# Mutating a nanobody against a stress-response A/B barrel protein

The target is a stress-response A/B barrel domain-containing protein from Rhodocyclales, possibly one domain of it: MAARQDEGAAGDAVRARPGGQGARICGGRVIHHLVLFRLRPGVAREDARLARVLAQMDELPGRIGLIRGWEHGWNLVADAQAWDYGLHAQFGDRAALEAYFDHPAHLPVLAQWEEIAELAFCDFEE

The starting binder is a 113-residue nanobody (VHH): QVQLQESGGGLVQPGGSLRLSCAASGTTSTPLILGWYRQAPGKERELVASISKGGNTYYAESVEGRFTISRDNVKNTLYLQMNSLKPEDTAMYYCRDILRQSWGQGTQVTVSS

Predicted starting complex, target first:
Amino acid sequence: MAARQDEGAAGDAVRARPGGQGARICGGRVIHHLVLFRLRPGVAREDARLARVLAQMDELPGRIGLIRGWEHGWNLVADAQAWDYGLHAQFGDRAALEAYFDHPAHLPVLAQWEEIAELAFCDFEE
Amino acid sequence: QVQLQESGGGLVQPGGSLRLSCAASGTTSTPLILGWYRQAPGKERELVASISKGGNTYYAESVEGRFTISRDNVKNTLYLQMNSLKPEDTAMYYCRDILRQSWGQGTQVTVSS
């Protein structure tokens, strides 16, 4: 699986290349996919189902080449309105986000999360 | 607002078949992920099957091989073909637009001799 973030050696960006890197996403606007998770009553952080789905979430960028950003983690600040866990994913455009929802690796992860948590979503472009 | 209307439930004998339908309306965009859920008396609502806009499917282990989910993106209609029905399939069945978190009113399926 090639979840290639590219490229490191951007230090030579001064030299323009004819033809460029055609597969690169231009800097500028991307689609941000935010998901909040709230564990259902009775689901502890040690629940085996939670460990399993988190491992599968870590695998998604290697299985879905459309993913351009992928970060997730536990809530840090106790608050009555805070949810337990969050995901921030990024995609190159709206078509990529829709293809992610369509991807065969996505549906099982969504179903496993829904078994143990309530989900909320927000998608925006920036 | 997405509006969801289920139909096709009923009383059927063990081993029988039913086909559920769900019409989605109230939006101009095609739902990205649709699903069927069920709730038996005294139990929590559970996912039965889901289907993405492009036709990828997921089935709960308890129904795999017996139930088939499908959708018509032109009519915005979701279907569940239920074969080889068992008494434990008795439940209220709900259609859901999963990403919008919208639910239908439900249709009862009763499998009994």
């Amino acid at each position: 699986m090639a979840a290639r973030q590219d490229e490191g050696a951007a230090g030579d960006a001064v030299r323009a290349r004819p033809g460029g890197q055609g597969a690169r996403i231009c800097g500028g606007r991307v689609i941000h996919h935010l998901v909040l998770f709230r564990l259902r009553p009775g689901v502890a952080r040690e629940d085996a189902r939670l460990a399993r789905v988190l491992a599968q979430m870590d695998e998604l960028p290697g299985r879905i080449g459309l993913i351009r950003g992928w970060e997730h983690g536990w809530n840090l600040v106790a608050d009555a309105q805070a949810w337990d866990y969050g995901l921030h994913a990024q995609f190159g455009d709206r078509a990529a986000l829709e293809a992610y929802f369509d991807h065969p690796a996505h549906l099982p992860v969504l179903a496993q999360w829904e078994e143990i948590a309530e989900l909320a979503f927000c998608d925006f472009e920036e | 607002q997405v509006q969801l209307q289920e139909s096709g439930g009923g009383l059927v004998q063990p081993g029988g078949s039913l086909r559920l339908s769900c019409a989605a309306s109230g939006t101009t965009s095609t739902p990205l992920i649709l699903g069927w859920y069920r709730q038996a008396p005294g139990k929590e609502r559970e996912l039965v099957a889901s289907i993405s806009k492009g036709g990828n499917t997921y089935y709960a282990e308890s129904v795999e091989g017996r139930f088939t989910i499908s959708r018509d993106n032109v009519k915005n209609t979701l279907y569940l073909q239920m074969n080889s029905l068992k008494p434990e399939d008795t439940a209220m069945y709900y259609c859901r637009d999963i990403l919008r978190q919208s639910w239908g009113q439900g249709t009862q399926v009763t499998v009994s001799s």

The site on the target comprises a helical stretch from E98 to E114 and the strand from E118 to D123. Hydrophobic residues such as F101, L107, L110, A111 and F121 lie among the acidic E98, D102, E114 and D123. The nanobody meets this surface with all three CDRs and its framework residues Y37 and L47.

Numbering runs sequentially along each chain and follows no antibody scheme. All structures and binding effects here are computed, not measured.

## 1. I98H

In the binder's CDR3, I98 only grazes target L110, E114 and F121. Histidine here is predicted to be deleterious. It lies against L110 and E114 and hydrogen-bonds to the latter, but binder Y37 loses its packing with E114, and binder K53 its salt bridge to target E98. Those losses may outweigh the gain. I98 stays.

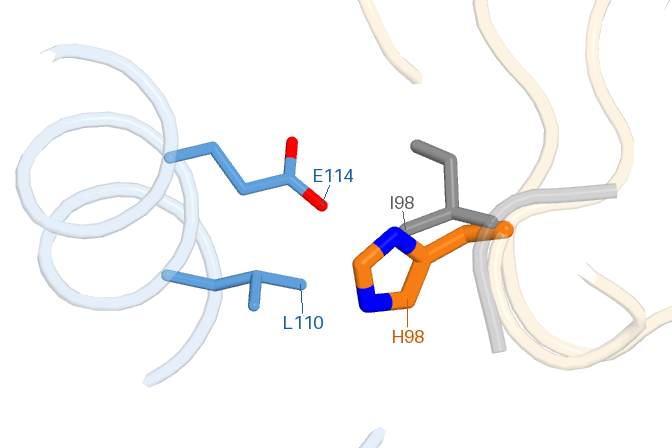
I98H beside target L110 and E114, with the old side chain gray, the new one orange and target residues blue. In every panel, a dashed line is a polar contact in that particular model; the text counts only contacts that most of the models share.

## 2. R96E

R96, also in CDR3, forms a salt bridge with target E114. With glutamate in its place, computed binding goes down sharply. The complex can no longer be modelled with confidence, plausibly because an attractive charge pair has become a repulsive one. The arginine is kept.

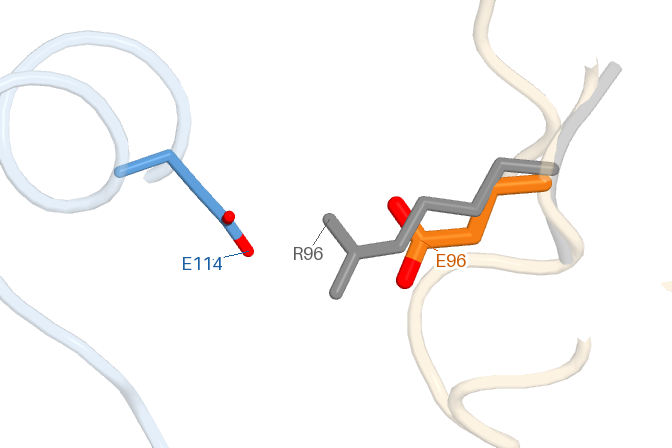
R96E shown with target E114.

## 3. T30V

The CDR1 residue T30 has no consistent contact with the target. Swapping it for valine is predicted to be beneficial, and this mutant becomes the best design so far. V30 makes no lasting contact either, so the interface offers no explanation. An indirect effect on the loop's conformation is possible.

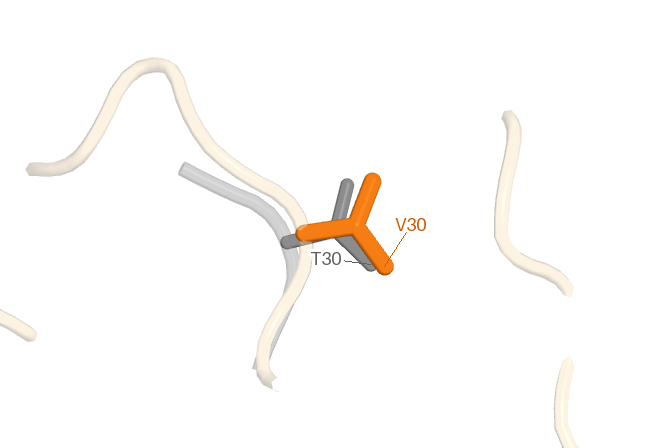
T30V, with no target residue near enough to draw.

## 4. S52L

Binder S52 sits against target D102 and hydrogen-bonds to it from CDR2. The leucine mutant is far inferior by the score and is dropped. No reliable binding mode emerges for it. Leucine cannot donate the side-chain hydrogen bond, and its bulk probably crowds a loop that approaches D102 closely.

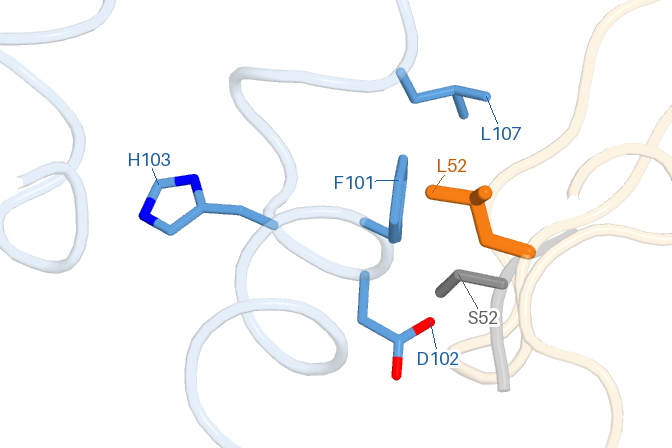
S52L amid target F101, D102, H103 and L107.

## 5. S29N

S29 in CDR1 does not engage the target in any regular way. Changing it to asparagine is predicted to be neutral. N29 is equally uninvolved, as one might expect of a polar swap outside the interface, and the design retains serine.

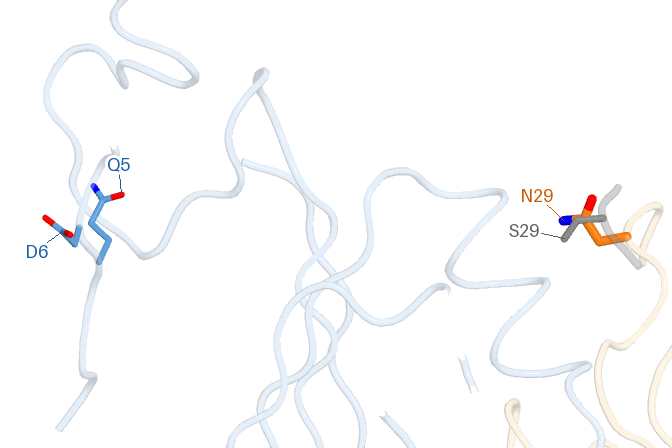
S29N with target Q5 and D6.

## 6. N56S

From CDR2, N56 hydrogen-bonds to the backbone of target D102 and rests against P104. Shortening it to serine is predicted to diminish binding greatly. The hydrogen bond survives, but the P104 contact goes. Asparagine's longer reach may suit this spot better, though that contact alone hardly accounts for so large a drop. N56 remains.

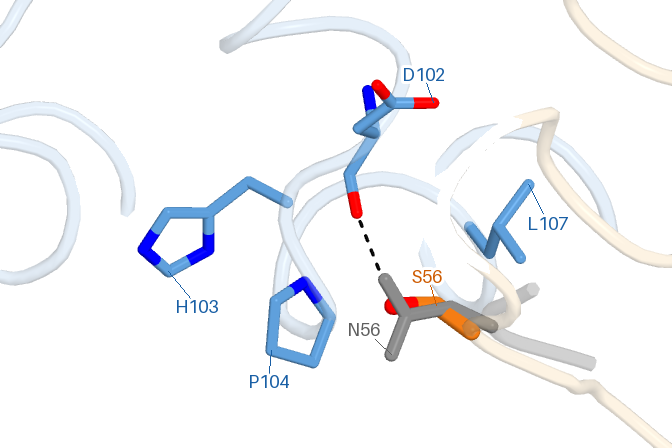
N56S near target D102, H103, P104 and L107.

## 7. S50N

Binder S50, at the start of CDR2, just brushes target L107. Computed binding goes down when it becomes asparagine. N50 skims both L107 and A111 without settling against either. These side chains offer an amide no hydrogen-bond partner, so shielding it from water is probably a net cost. The mutation is set aside.

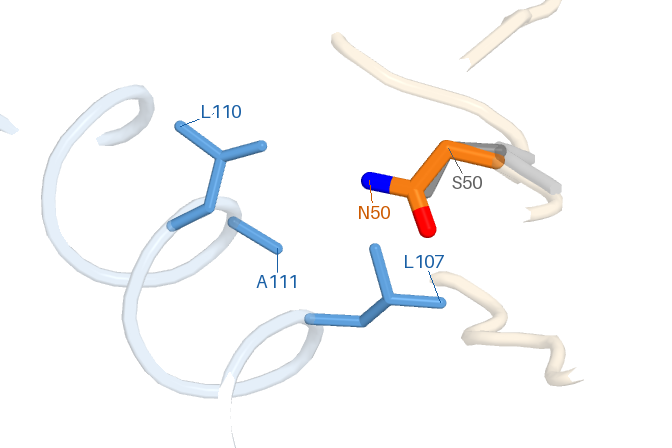
S50N facing target L107, L110 and A111.

## 8. L99Y

L99 in CDR3 nestles against the target's aromatic F101 and F121. Tyrosine is predicted to boost binding. It keeps both contacts and extends to target D123, with which it forms a hydrogen bond. A ring tipped with a hydroxyl seems well matched to a hydrophobic patch with an acid at its edge. The best design so far now carries T30V and L99Y.

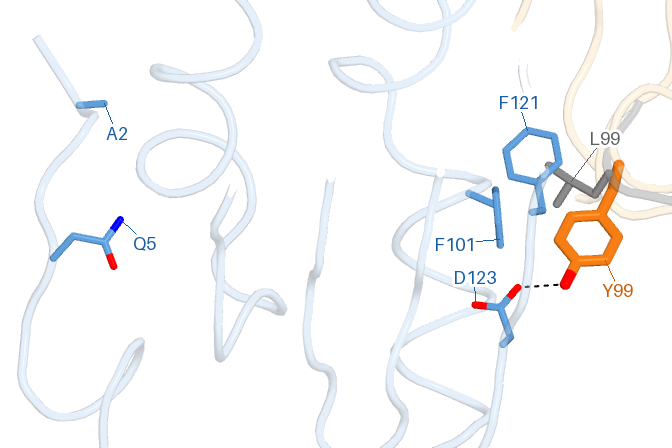
L99Y with target F101, F121 and D123, along with A2 and Q5.

## 9. Y99F

The binder's new Y99 touches target F101, F121 and D123, and phenylalanine removes only its hydroxyl. The change is predicted to be severely damaging. F99 holds on to F101 alone, losing F121 as well as D123. This suggests that the hydrogen bond also positions the ring for packing. Tyrosine stays.

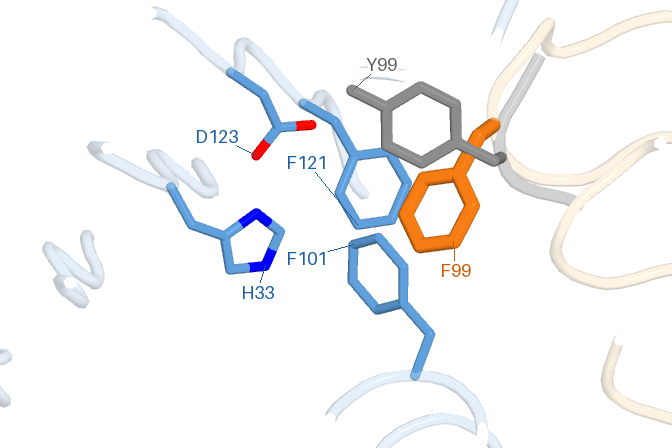
Y99F among target H33, F101, F121 and D123.

## 10. G54S

G54 in CDR2 hydrogen-bonds to target D102 through its own backbone. Serine is predicted to be tolerated, with no real gain. It keeps that bond and adds another to D102 from its side chain. However, binder K53 loses its salt bridge to target E98, and binder Q101 its bond to the target L119 backbone. The changes may cancel, and glycine is retained.

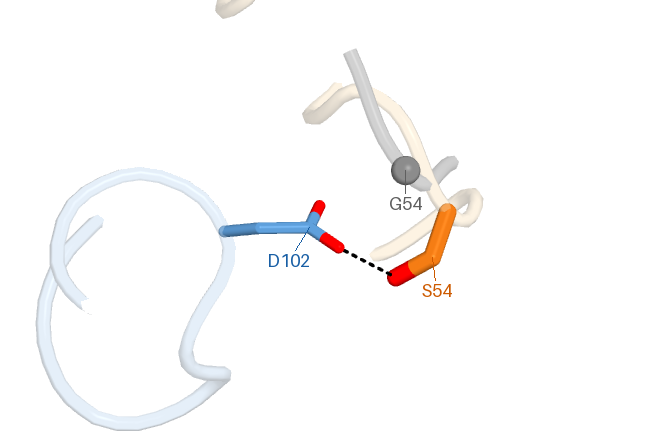
G54S next to target D102.

## 11. I33F

The CDR1 residue I33 lies against target F101 and L107. With phenylalanine, computed binding is about the same. The ring additionally reaches target H106 and L110, and binder I98 closes in on L110 and E114, but binder Y99 parts from target F101. Packing seems to be redistributed more than improved, so I33 stays.

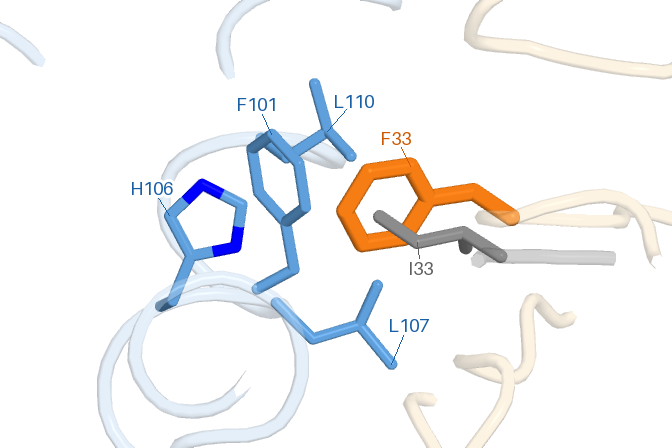
I33F with target F101, H106, L107 and L110.

## 12. Y99M

Here methionine replaces binder Y99, which spans target F101 and F121 and bonds to D123. Computed binding falls steeply, and the mutant is discarded. M99 still reaches both phenylalanines but has no contact with D123. Hydrophobic packing alone apparently cannot match what tyrosine provides.

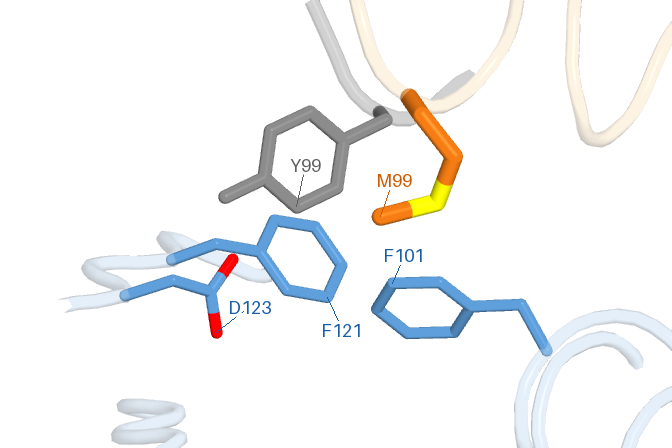
Y99M beside target F101, F121 and D123.

## 13. T57L

T57 in CDR2 makes only glancing contact with target L107. A leucine here is inferior by the score. It engages L107 no better, while binder Y99 loses its contact with target F121. The larger side chain may shift the binding geometry, although the local contacts do not show how. Threonine is kept.

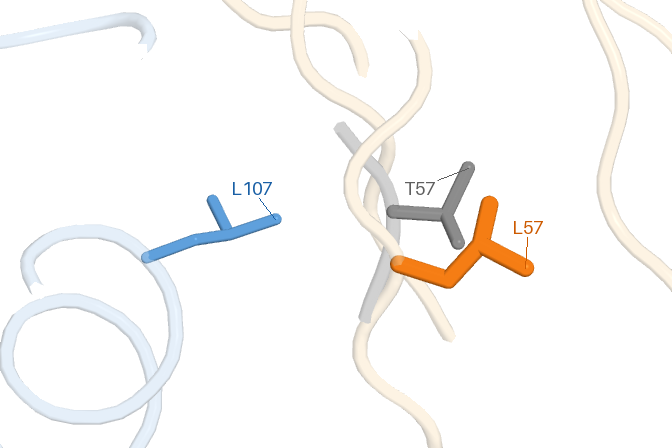
T57L shown with target L107.

## 14. Y99W

Tryptophan puts a larger ring system where binder Y99 meets target F101, F121 and D123. This is predicted to be strongly deleterious. W99 lies against target L97 and F101, having left F121 and D123. Binder E44 gains a salt bridge to target R40, but binder K53, Y58 and Q101 lose contacts with target E98, L107 and L119, respectively. The indole probably does not fit tyrosine's place and displaces the nanobody. Y99 remains.

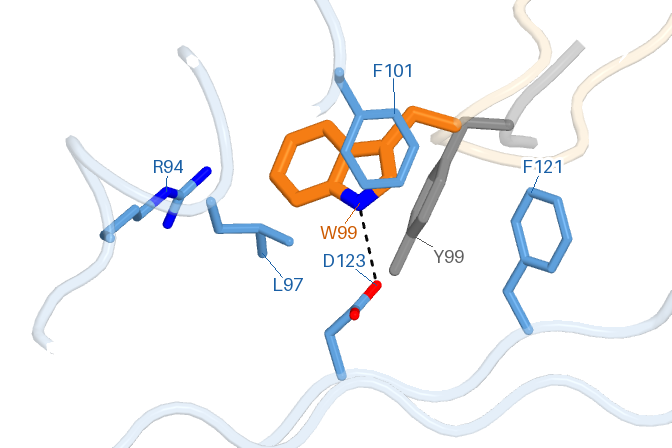
Y99W among target R94, L97, F101, F121 and D123.

## 15. G54R

Binder G54, whose backbone bonds to target D102, now becomes arginine. The mutant is far inferior by the score and is not kept. R54 preserves the bond, lies against D102 and forms a salt bridge with it. Meanwhile binder K53 loses target E98, and binder Y99 loses target F121. The neutral serine mutant also lacked the K53 bridge, so the likelier trouble is arginine's bulk disturbing the wider fit.

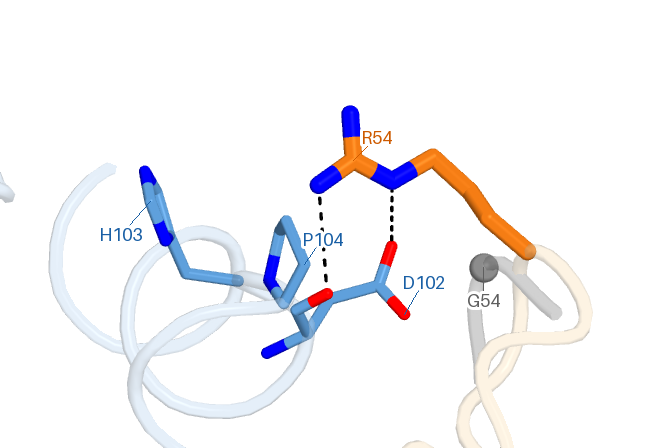
G54R near target D102, H103 and P104.

## 16. S50L

Leucine is tried at binder S50, which has only a faint contact with target L107. It is predicted to be advantageous and joins T30V and L99Y in the best design so far. L50 settles against target A111. Binder I98 now packs with target L110 and E114, and binder Q101 gains a hydrogen bond to E114, although binder N56 lets go of target P104. Given the asparagine result, this surface seems to favor added bulk when it is nonpolar.

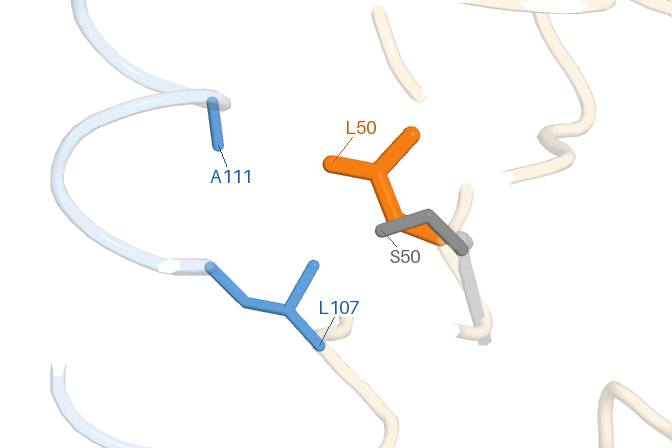
S50L facing target L107 and A111.

## 17. Y58M

Binder Y58 covers target P108 and A111 from CDR2. Methionine is predicted to make little difference. It maintains both contacts, though binder L47 slips away from A111. A nonpolar surface appears sufficient here, with no special need for the ring or hydroxyl. The design keeps Y58.

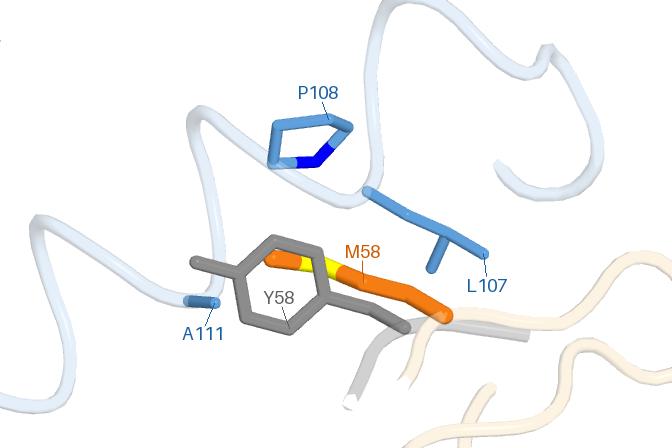
Y58M with target L107, P108 and A111.

## 18. Q101L

The binder's Q101 in CDR3 hydrogen-bonds to target E114 and to the backbone of L119, which it also leans against. Leucine is predicted to diminish binding. It touches target F121 instead and can make neither hydrogen bond. The new hydrophobic contact probably does not repay the lost polar ones, and glutamine stays.

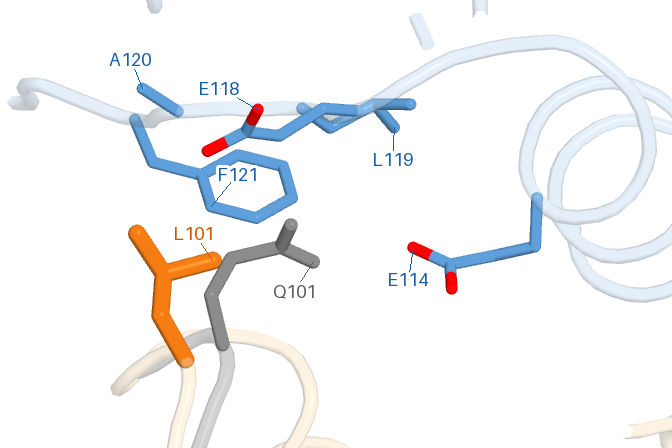
Q101L beside target E114, E118, L119, A120 and F121.

## The final design

The best design overall carries T30V, S50L and L99Y. Its computed binding is far better than that of the starting nanobody, and its interface is predicted with confidence.

Its sequence is: QVQLQESGGGLVQPGGSLRLSCAASGTTSVPLILGWYRQAPGKERELVALISKGGNTYYAESVEGRFTISRDNVKNTLYLQMNSLKPEDTAMYYCRDIYRQSWGQGTQVTVSS

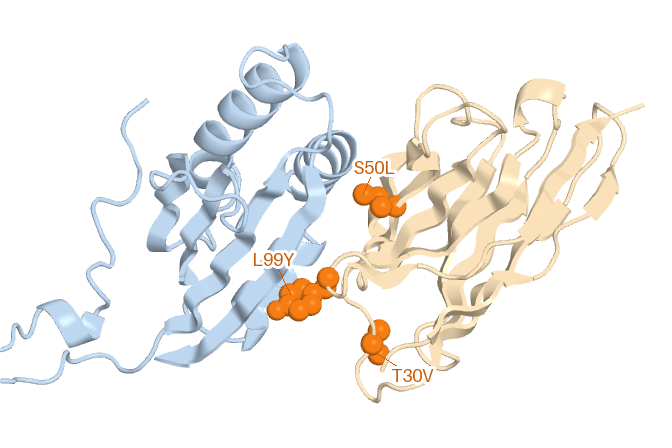
The final complex, with the target pale blue, the binder pale orange and the side chains that differ from the start as orange spheres.

## What this target wants from a binder

The predictions favor nonpolar side chains over the target's hydrophobic surface, from F101 through L107 and A111 to F121. Binder L32, I33, L47, L50, Y58 and I98 supply them. Position 50 prefers leucine to serine or asparagine, while 33 accepts phenylalanine and 58 accepts methionine without gain. Valine is favored at 30, for reasons the contacts do not reveal.

The surrounding acids call for well-placed polar partners. Binder position 99 favors tyrosine, which both packs with target F101 and F121 and bonds to D123. Target E114 is served by the positive charge of binder R96, despite its proximity to target R40, and by hydrogen bonds from binder Y37 and Q101. Around target D102, the predictions favor serine at binder position 52, glycine or serine at 54 and asparagine at 56, with binder K53 reaching target E98.

They argue against a negative charge at binder position 96, bulky residues at 52 and 54, leucine at 57 or 101, and phenylalanine, methionine or tryptophan in place of Y99. An extra hydrogen bond or salt bridge is no guarantee of better computed binding, as I98H and G54R show, so each new contact has to be weighed against what the rest of the interface loses.